A minibinder against a Kingella zonular occludens toxin domain protein

The starting design is a 68-residue helical minibinder that lays its first two helices across a loop-rich surface of the zonular occludens toxin domain-containing protein from Kingella sp. SNUBH-2017. All structures and binding effects here are computed predictions, not experimental findings.

Target sequence, possibly a single domain: MISLITGLPGSGKTNLLVHELMTRDDLKNRPLFVDGIPDLKIPTMEIPEGESMMTWHKWAPNGAVFVIGKAQRIFPFRKYGDSPECINELSFHTHKGICIFVITEHPSLIDANLRAFVGEHRHMDKTMLGSIFGFSK

Starting binder: MRRELSRLFRAAWKAAGDDPEAIAEANRWASMYSRYQSGRDITDPKVKRAALEQIRARLREMLEKLRQ

Structure prediction before any mutation:
């Protein structure tokens, strides 16, 4: 599944992500690759040398979990032309058993074809963080 | 050892292919590796090294089995 998490800085996007990773059993015992979230304090695998999220489709293990912060860096909005191969390959993510968390400030910053593959969208703000998840601010 | 383990994991995932049991095994070891490498579960450097060496041995064993 491709999960989109949106919100302004400080809205709780990373806290929601960490909560999901810590509590969902279907995400456990899977290699976790994270790009674009500096200072994340959870155990992760390293992206292989010479690869990136632009090439995920060439190296991603079956059953991997991906987290992509500031996703417009990898999957920017496009107004013309065919989507890059890495975006087209998102259509196979379910077949590969891959789960992808896409994190950005606003949906308009990312490729429209990526948005078409999103199965779940959650928008965060500071009031939701305090009331919904009970996080300390 | 980090580069060696990275190469072994890639080889294990490639060798596992679409085999659900082999995928699950490689993925369990990868999850354990990330926890041990992070230092959150194991803070003693000697114990951490031994745990990482065990993972290396298990991956080599798994690869040998899958390639037969």
């Amino acid at each position: 599944m491709i999960s989109l998490i949106t919100g302004l800085p400080g809205s709780g996007k990373t806290n929601l992500l960490v909560h999901e990773l810590m509590t969902r059993d279907d995400l456990k015992n899977r290699p976790l690759f994270v790009d674009g979230i500096p200072d994340l304090k959870i155990p992760t695998m390293e992206i292989p040398e010479g690869e990136s999220m632009m090439t995920w489709h060439k190296w991603a293990p079956n059953g991997a979990v991906f987290v992509i912060g500031k996703a417009q860096r990898i999957f920017p909005f496009r107004k013309y032309g065919d989507s890059p191969e890495c975006i087209n390959e998102l259509s196979f993510h379910t077949h590969k058993g891959i789960c992808i968390f896409v994190i950005t400030e606003h949906p308009s910053l990312i490729d429209a074809n990526l948005r078409a593959f999103v199965g779940e969208h959650r928008h965060m703000d500071k009031t939701m963080l305090g009331s919904i998840f009970g996080f300390s601010k | 050892m980090r580069r060696e383990l990275s190469r072994l994991f890639r080889a294990a995932w490639k060798a596992a292919g679409d085999d659900p049991e082999a995928i699950a095994e490689a993925n369990r070891w990868a999850s354990m590796y990330s926890r041990y490498q992070s230092g959150r579960d194991i803070t003693d450097p000697k114990v951490k090294r031994a745990a990482l060496e065990q993972i290396r041995a298990r991956l080599r064993e798994m690869l040998e089995k899958l390639r037969q």

On binder helix 1, R2, R3 and R10 form salt bridges with target E46, E49 and E51 respectively, while F9 rests on target M45 and W13 on target P31 and P61. Helix 2 runs past target N62, P31, N29, M45 and P43, and binder loop residues G17 and R40 add hydrogen bonds at either end. Each design is made from the baseline, the best design so far, and compared with it.

For N27->Y/R35->V/S38->Y, predicted affinity is sharply down. In the baseline, binder N27 lies on target P31 and hydrogen-bonds to the N62 backbone, while binder R35 and S38 touch target P43. The variant has no reliable pose. Tyrosine may be too large to replace the asparagine, but any of the changes could be responsible.

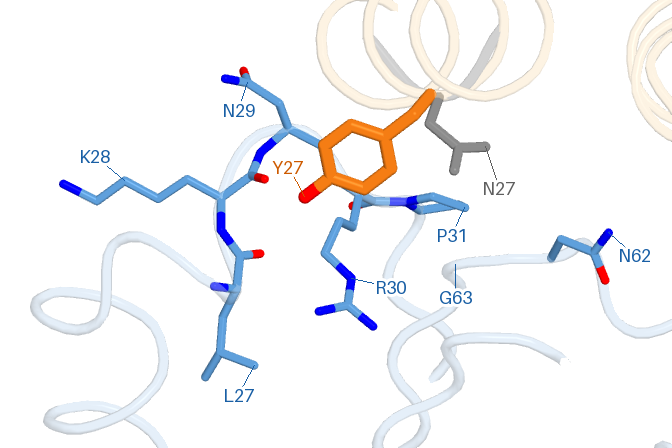
N27->Y overlaid on the earlier pose near target P31 and N62, with the old side chain gray, the new one orange and target residues blue. Throughout, dashed lines are the polar contacts of just the one model drawn; the text follows the consensus of the predictions, so the two can differ.

For the S6->R/R10->F variant, the interface is predicted to bind better. Binder S6 has no steady contact, whereas R6 forms salt bridges with target E46 and E49. Binder F10 gives up the arginine's bridge to target E51, keeps P48 and adds F33, W59 and P61. Binder D18 also gains a hydrogen bond to target N62. Both changes plausibly help, putting positive charge beside acids and a ring against a hydrophobic patch. This becomes the baseline.

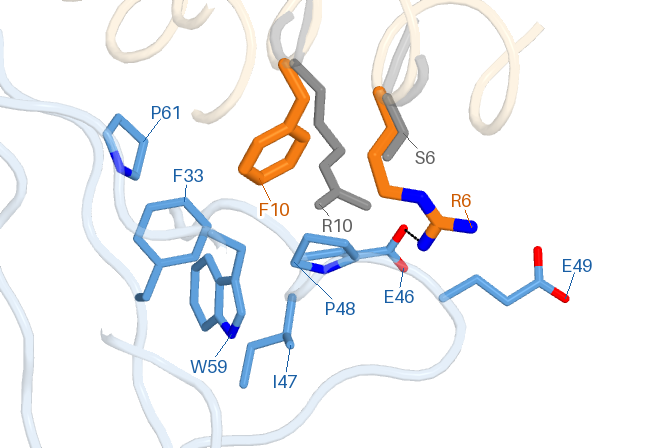
R10->F and S6->R with target F33, E46, P48, E49, W59 and P61.

With S34->M/R40->V, computed binding comes out about equal to the baseline. Binder M34 extends the serine's contact with target P43 and T44 to P31, L32 and M45. Binder V40 stays on target P43 but loses the hydrogen bond to the K41 backbone, and binder D18, R28 and A30 lose contacts too. Gains and losses may cancel, and neither change is kept.

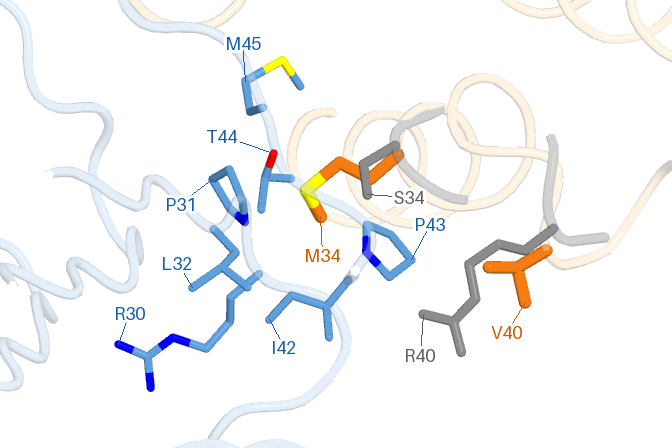
S34->M and R40->V with target P31, L32, P43, T44 and M45.

The I23->L/R28->H/S31->Q variant shows much poorer predicted binding. Binder L23 only grazes target N62, where I23 packs. Binder R28 and S31 both rest on target N29, but H28 lets go and Q31 just brushes it. Although binder W13 gains target F33, binder N27 loses its hydrogen bond and S38 its packing, suggesting that helix 2 sits less snugly.

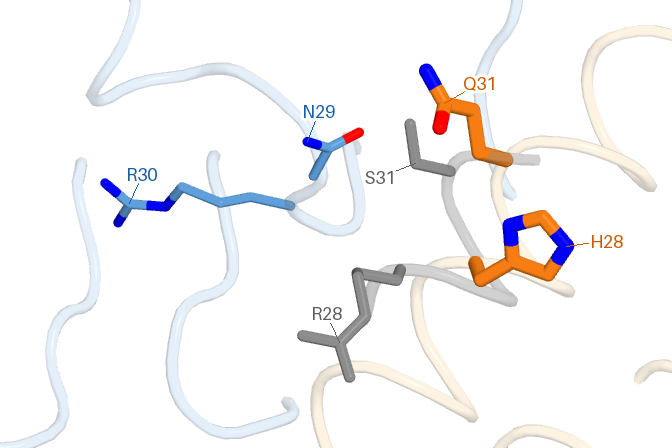
S31->Q and R28->H with target N29 and R30.

After F10->R/S34->M, modelled binding deteriorates greatly, and no dependable pose emerges. Binder M34 is tolerated alongside V40, so the likelier cause is replacing the ring that lies against target F33 and W59 with a flexible, charged chain.

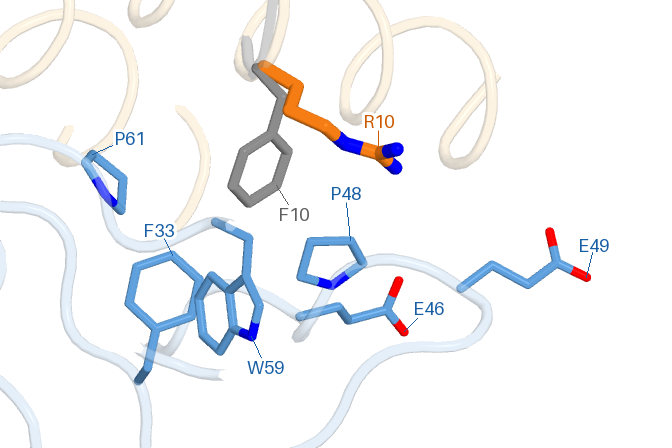
F10->R overlaid on the earlier pose near target F33, P48, W59 and P61.

For S31->V/R40->V/K48->L, predicted affinity is essentially flat. Binder V31 keeps target N29 and adds R30, while binder V40 again holds target P43 without the hydrogen bond to K41. Binder position 48, on helix 3, has no steady contact before or after. Other contacts shift both ways, and the baseline stands.

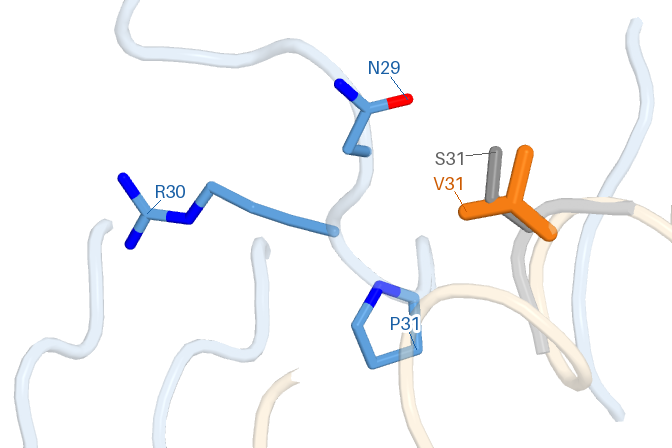
S31->V with target N29, R30 and P31.

For the F10->V/I23->A/S38->F variant, the interface is predicted to bind far worse. The changes shrink the side chains facing the target's hydrophobic patch and N62, and add bulk at its P43. Lost packing and crowding are both plausible, but there is no trustworthy pose to distinguish them.

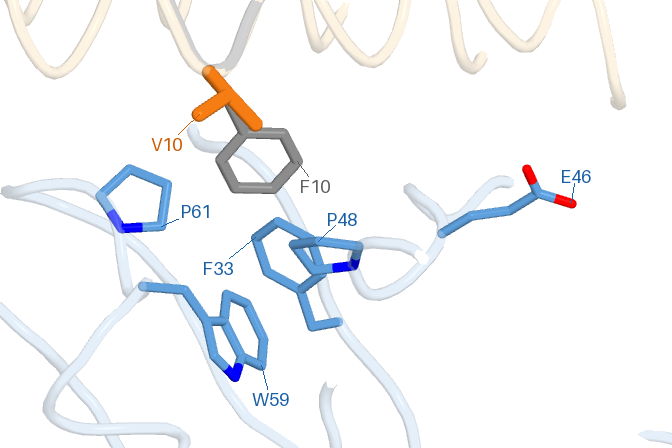
F10->V overlaid on the earlier pose near target F33, P48, W59 and P61.

With N27->R/A30->M, computed binding comes out far weaker than for the baseline. Binder N27 and A30 are compact residues against target P31 and M45 respectively. Longer replacements may push helix 2 away, though the variant's placement is uncertain.

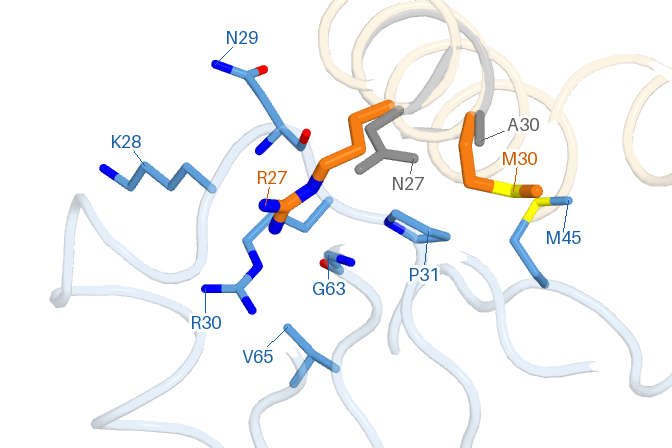
N27->R and A30->M overlaid on the earlier pose near target P31 and M45.

The R3->L/W29->L/S38->A variant shows better predicted binding. Binder L3 gives up the salt bridge to target E49, binder position 29 has no steady contact either way, and binder A38 sits on target P43 as the serine does. The gains lie elsewhere: binder R6 now packs against target E49 and hydrogen-bonds to the I47 backbone, and binder W13 reaches target F33, although binder R28 leaves target N29. Removing a neighboring arginine may let R6 settle, but no change is tested alone. All three enter the baseline.

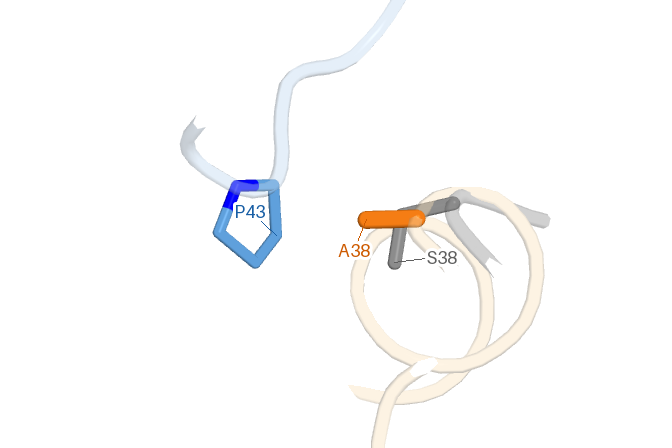
S38->A with target P43.

After R6->Y/N27->H/R40->Y, modelled binding deteriorates markedly. Binder Y6 touches target M45 and E46 and hydrogen-bonds to the E46 backbone, but cannot replace the salt bridge. Binder Y40 keeps target P43 and loses the bond to K41. Binder H27 preserves the asparagine's contacts, though nearby I23 and S31 lose theirs. The missing charge beside the target's glutamates is one likely cost.

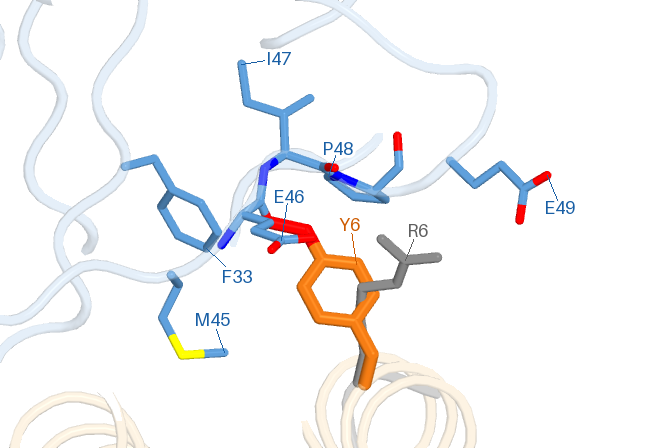
R6->Y with target M45, E46, I47 and E49.

For F10->I/D18->N, predicted affinity is steeply down. Binder I10 reaches only target P48, losing F33, W59 and P61, and binder R6 stops packing against target E49. Binder N18 turns a glancing contact with target N62 into a hydrogen bond, without rescuing the design. Hydrophobicity alone seems insufficient at binder position 10 without the ring's reach.

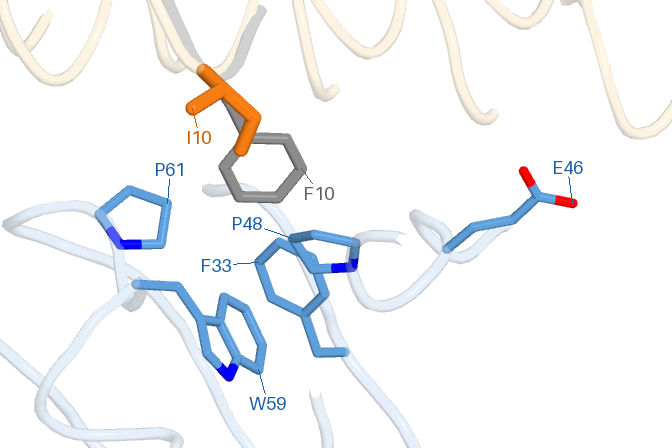
F10->I with target F33, P48, W59 and P61.

For the I23->V/A30->M variant, the interface is predicted to bind much worse. Valine shortens the side chain facing target N62, and methionine again puts bulk where alanine meets target M45. Crowding is a reasonable guess, but no reliable pose supports it.

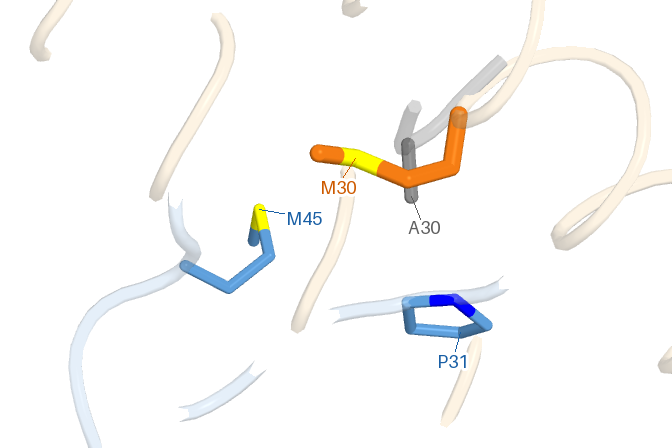
A30->M with target P31 and M45.

With F10->V/D18->L/A30->I, computed binding comes out much weaker than for the baseline, with no settled pose. The design withdraws the ring from the hydrophobic patch, puts a nonpolar residue near target N62 and sets a branched chain against target M45. Each could contribute.

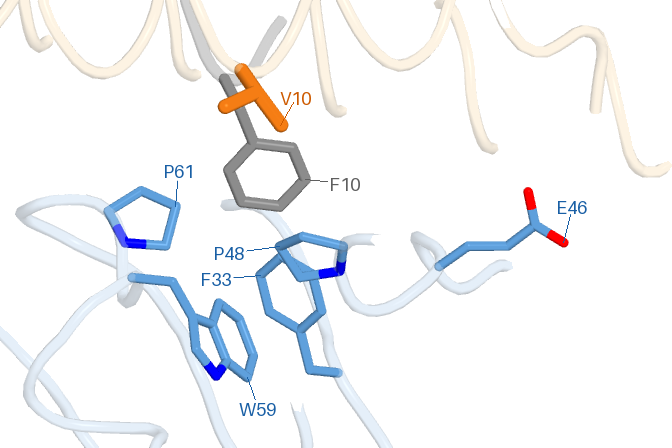
F10->V overlaid on the earlier pose near target F33, P48, W59 and P61.

The A30->F/R40->Q variant shows far poorer predicted binding and cannot be placed with confidence. Other designs lose binder R40 and its bond to target K41 at little net cost, so suspicion falls on the large ring replacing alanine against target M45.

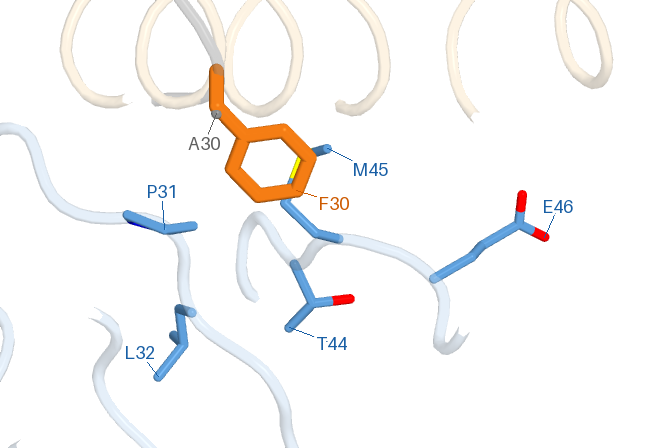
A30->F overlaid on the earlier pose near target P31, T44 and M45.

After Y33->T/S34->K, modelled binding deteriorates severely, leaving the pose uncertain. Threonine removes a ring from target M45, and lysine brings a charge to where serine meets target P43 and T44. Since methionine can fit at binder position 34, length alone is an unlikely explanation.

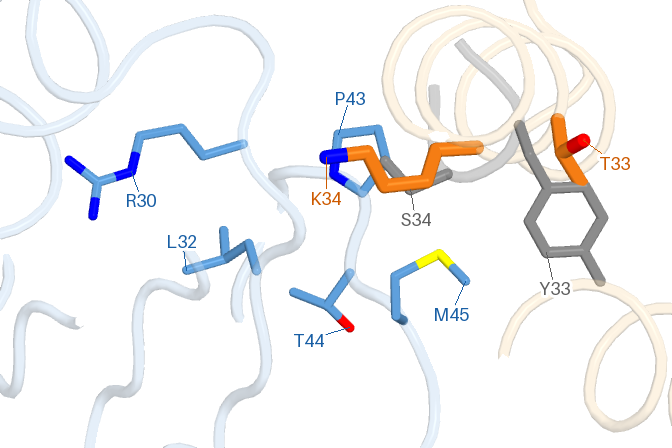
S34->K and Y33->T with target P43, T44 and M45.

For R6->K/F10->W/N27->H, predicted affinity is far down. Lysine keeps the charge that pairs with target E46 but lacks arginine's broad hydrogen-bonding group, tryptophan may overfill the hydrophobic patch, and histidine adds bulk by target P31. Without a dependable pose, these remain inferences.

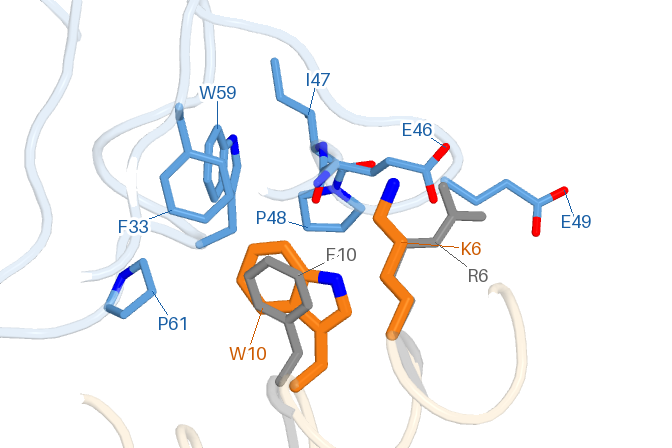
F10->W and R6->K overlaid on the earlier pose near target F33, E46, E49 and W59.

For the R2->A/Y33->M variant, the interface is predicted to bind worse. Binder A2 loses the salt bridge to target E46, while binder M33 keeps the tyrosine's contact with target M45. Binder W13 also gains that methionine, but binder R6 stops packing against target E49. A weaker hold on the acidic stretch may explain the drop.

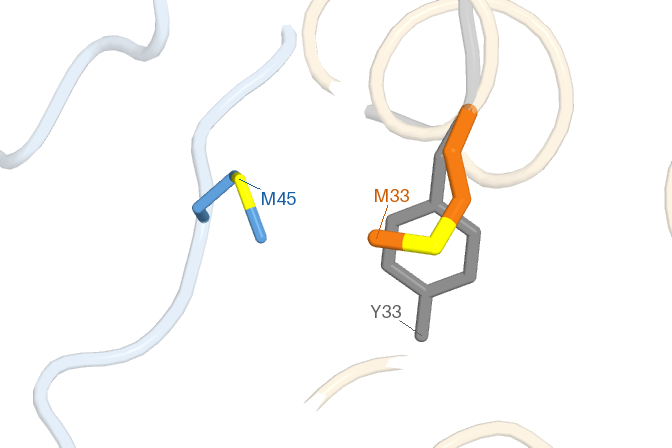
Y33->M with target M45.

With N27->S/A30->G/R40->K, computed binding comes out far weaker than for the baseline, and no clear pose results. Serine may fall short of the target's N62 backbone, and lysine may not reproduce the bond to target K41. Glycine removes the methyl group facing target M45 and tends to destabilize helices.

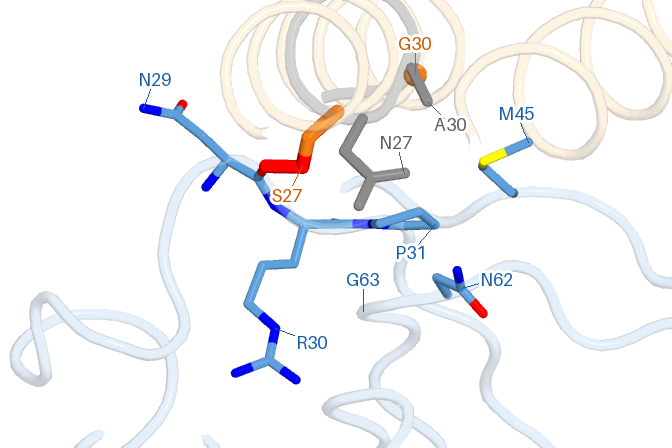
N27->S and A30->G overlaid on the earlier pose near target P31, M45 and N62.

The best design overall is R3->L/S6->R/R10->F/W29->L/S38->A, which has a confidently modelled interface and is predicted to bind better than the start.

Final binder: MRLELRRLFFAAWKAAGDDPEAIAEANRLASMYSRYQAGRDITDPKVKRAALEQIRARLREMLEKLRQ

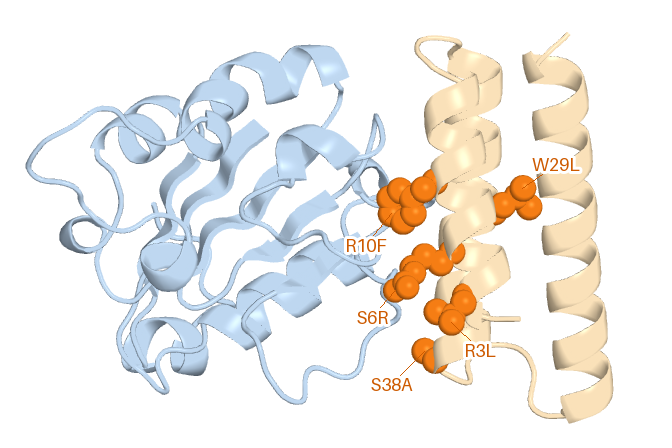
The final complex, with the target pale blue, the binder pale orange and side chains that differ from the start as orange spheres.

The predictions favor a binder whose first helix serves both a hydrophobic patch and an acidic stretch. Phenylalanine at binder position 10 covers target F33, P48, W59 and P61, with binder W13 alongside. Arginines at binder positions 2 and 6 pair with target E46, and the latter also engages target I47 and E49. On helix 2, the predictions favor asparagine at 27 for target P31 and N62, isoleucine at 23 beside that same N62, and alanine at 30, which joins binder F9 and Y33 around target M45. A small residue at binder position 38 appears to suit target P43.

Binder positions 31, 34 and 40 seem more forgiving, accepting valine, methionine and valine respectively in the combinations tried. The predictions argue against replacing binder F10 or N27, making A30 larger or smaller, or removing the arginines that face target E46. Every design changes several residues at once, so these preferences are inferred from patterns across designs.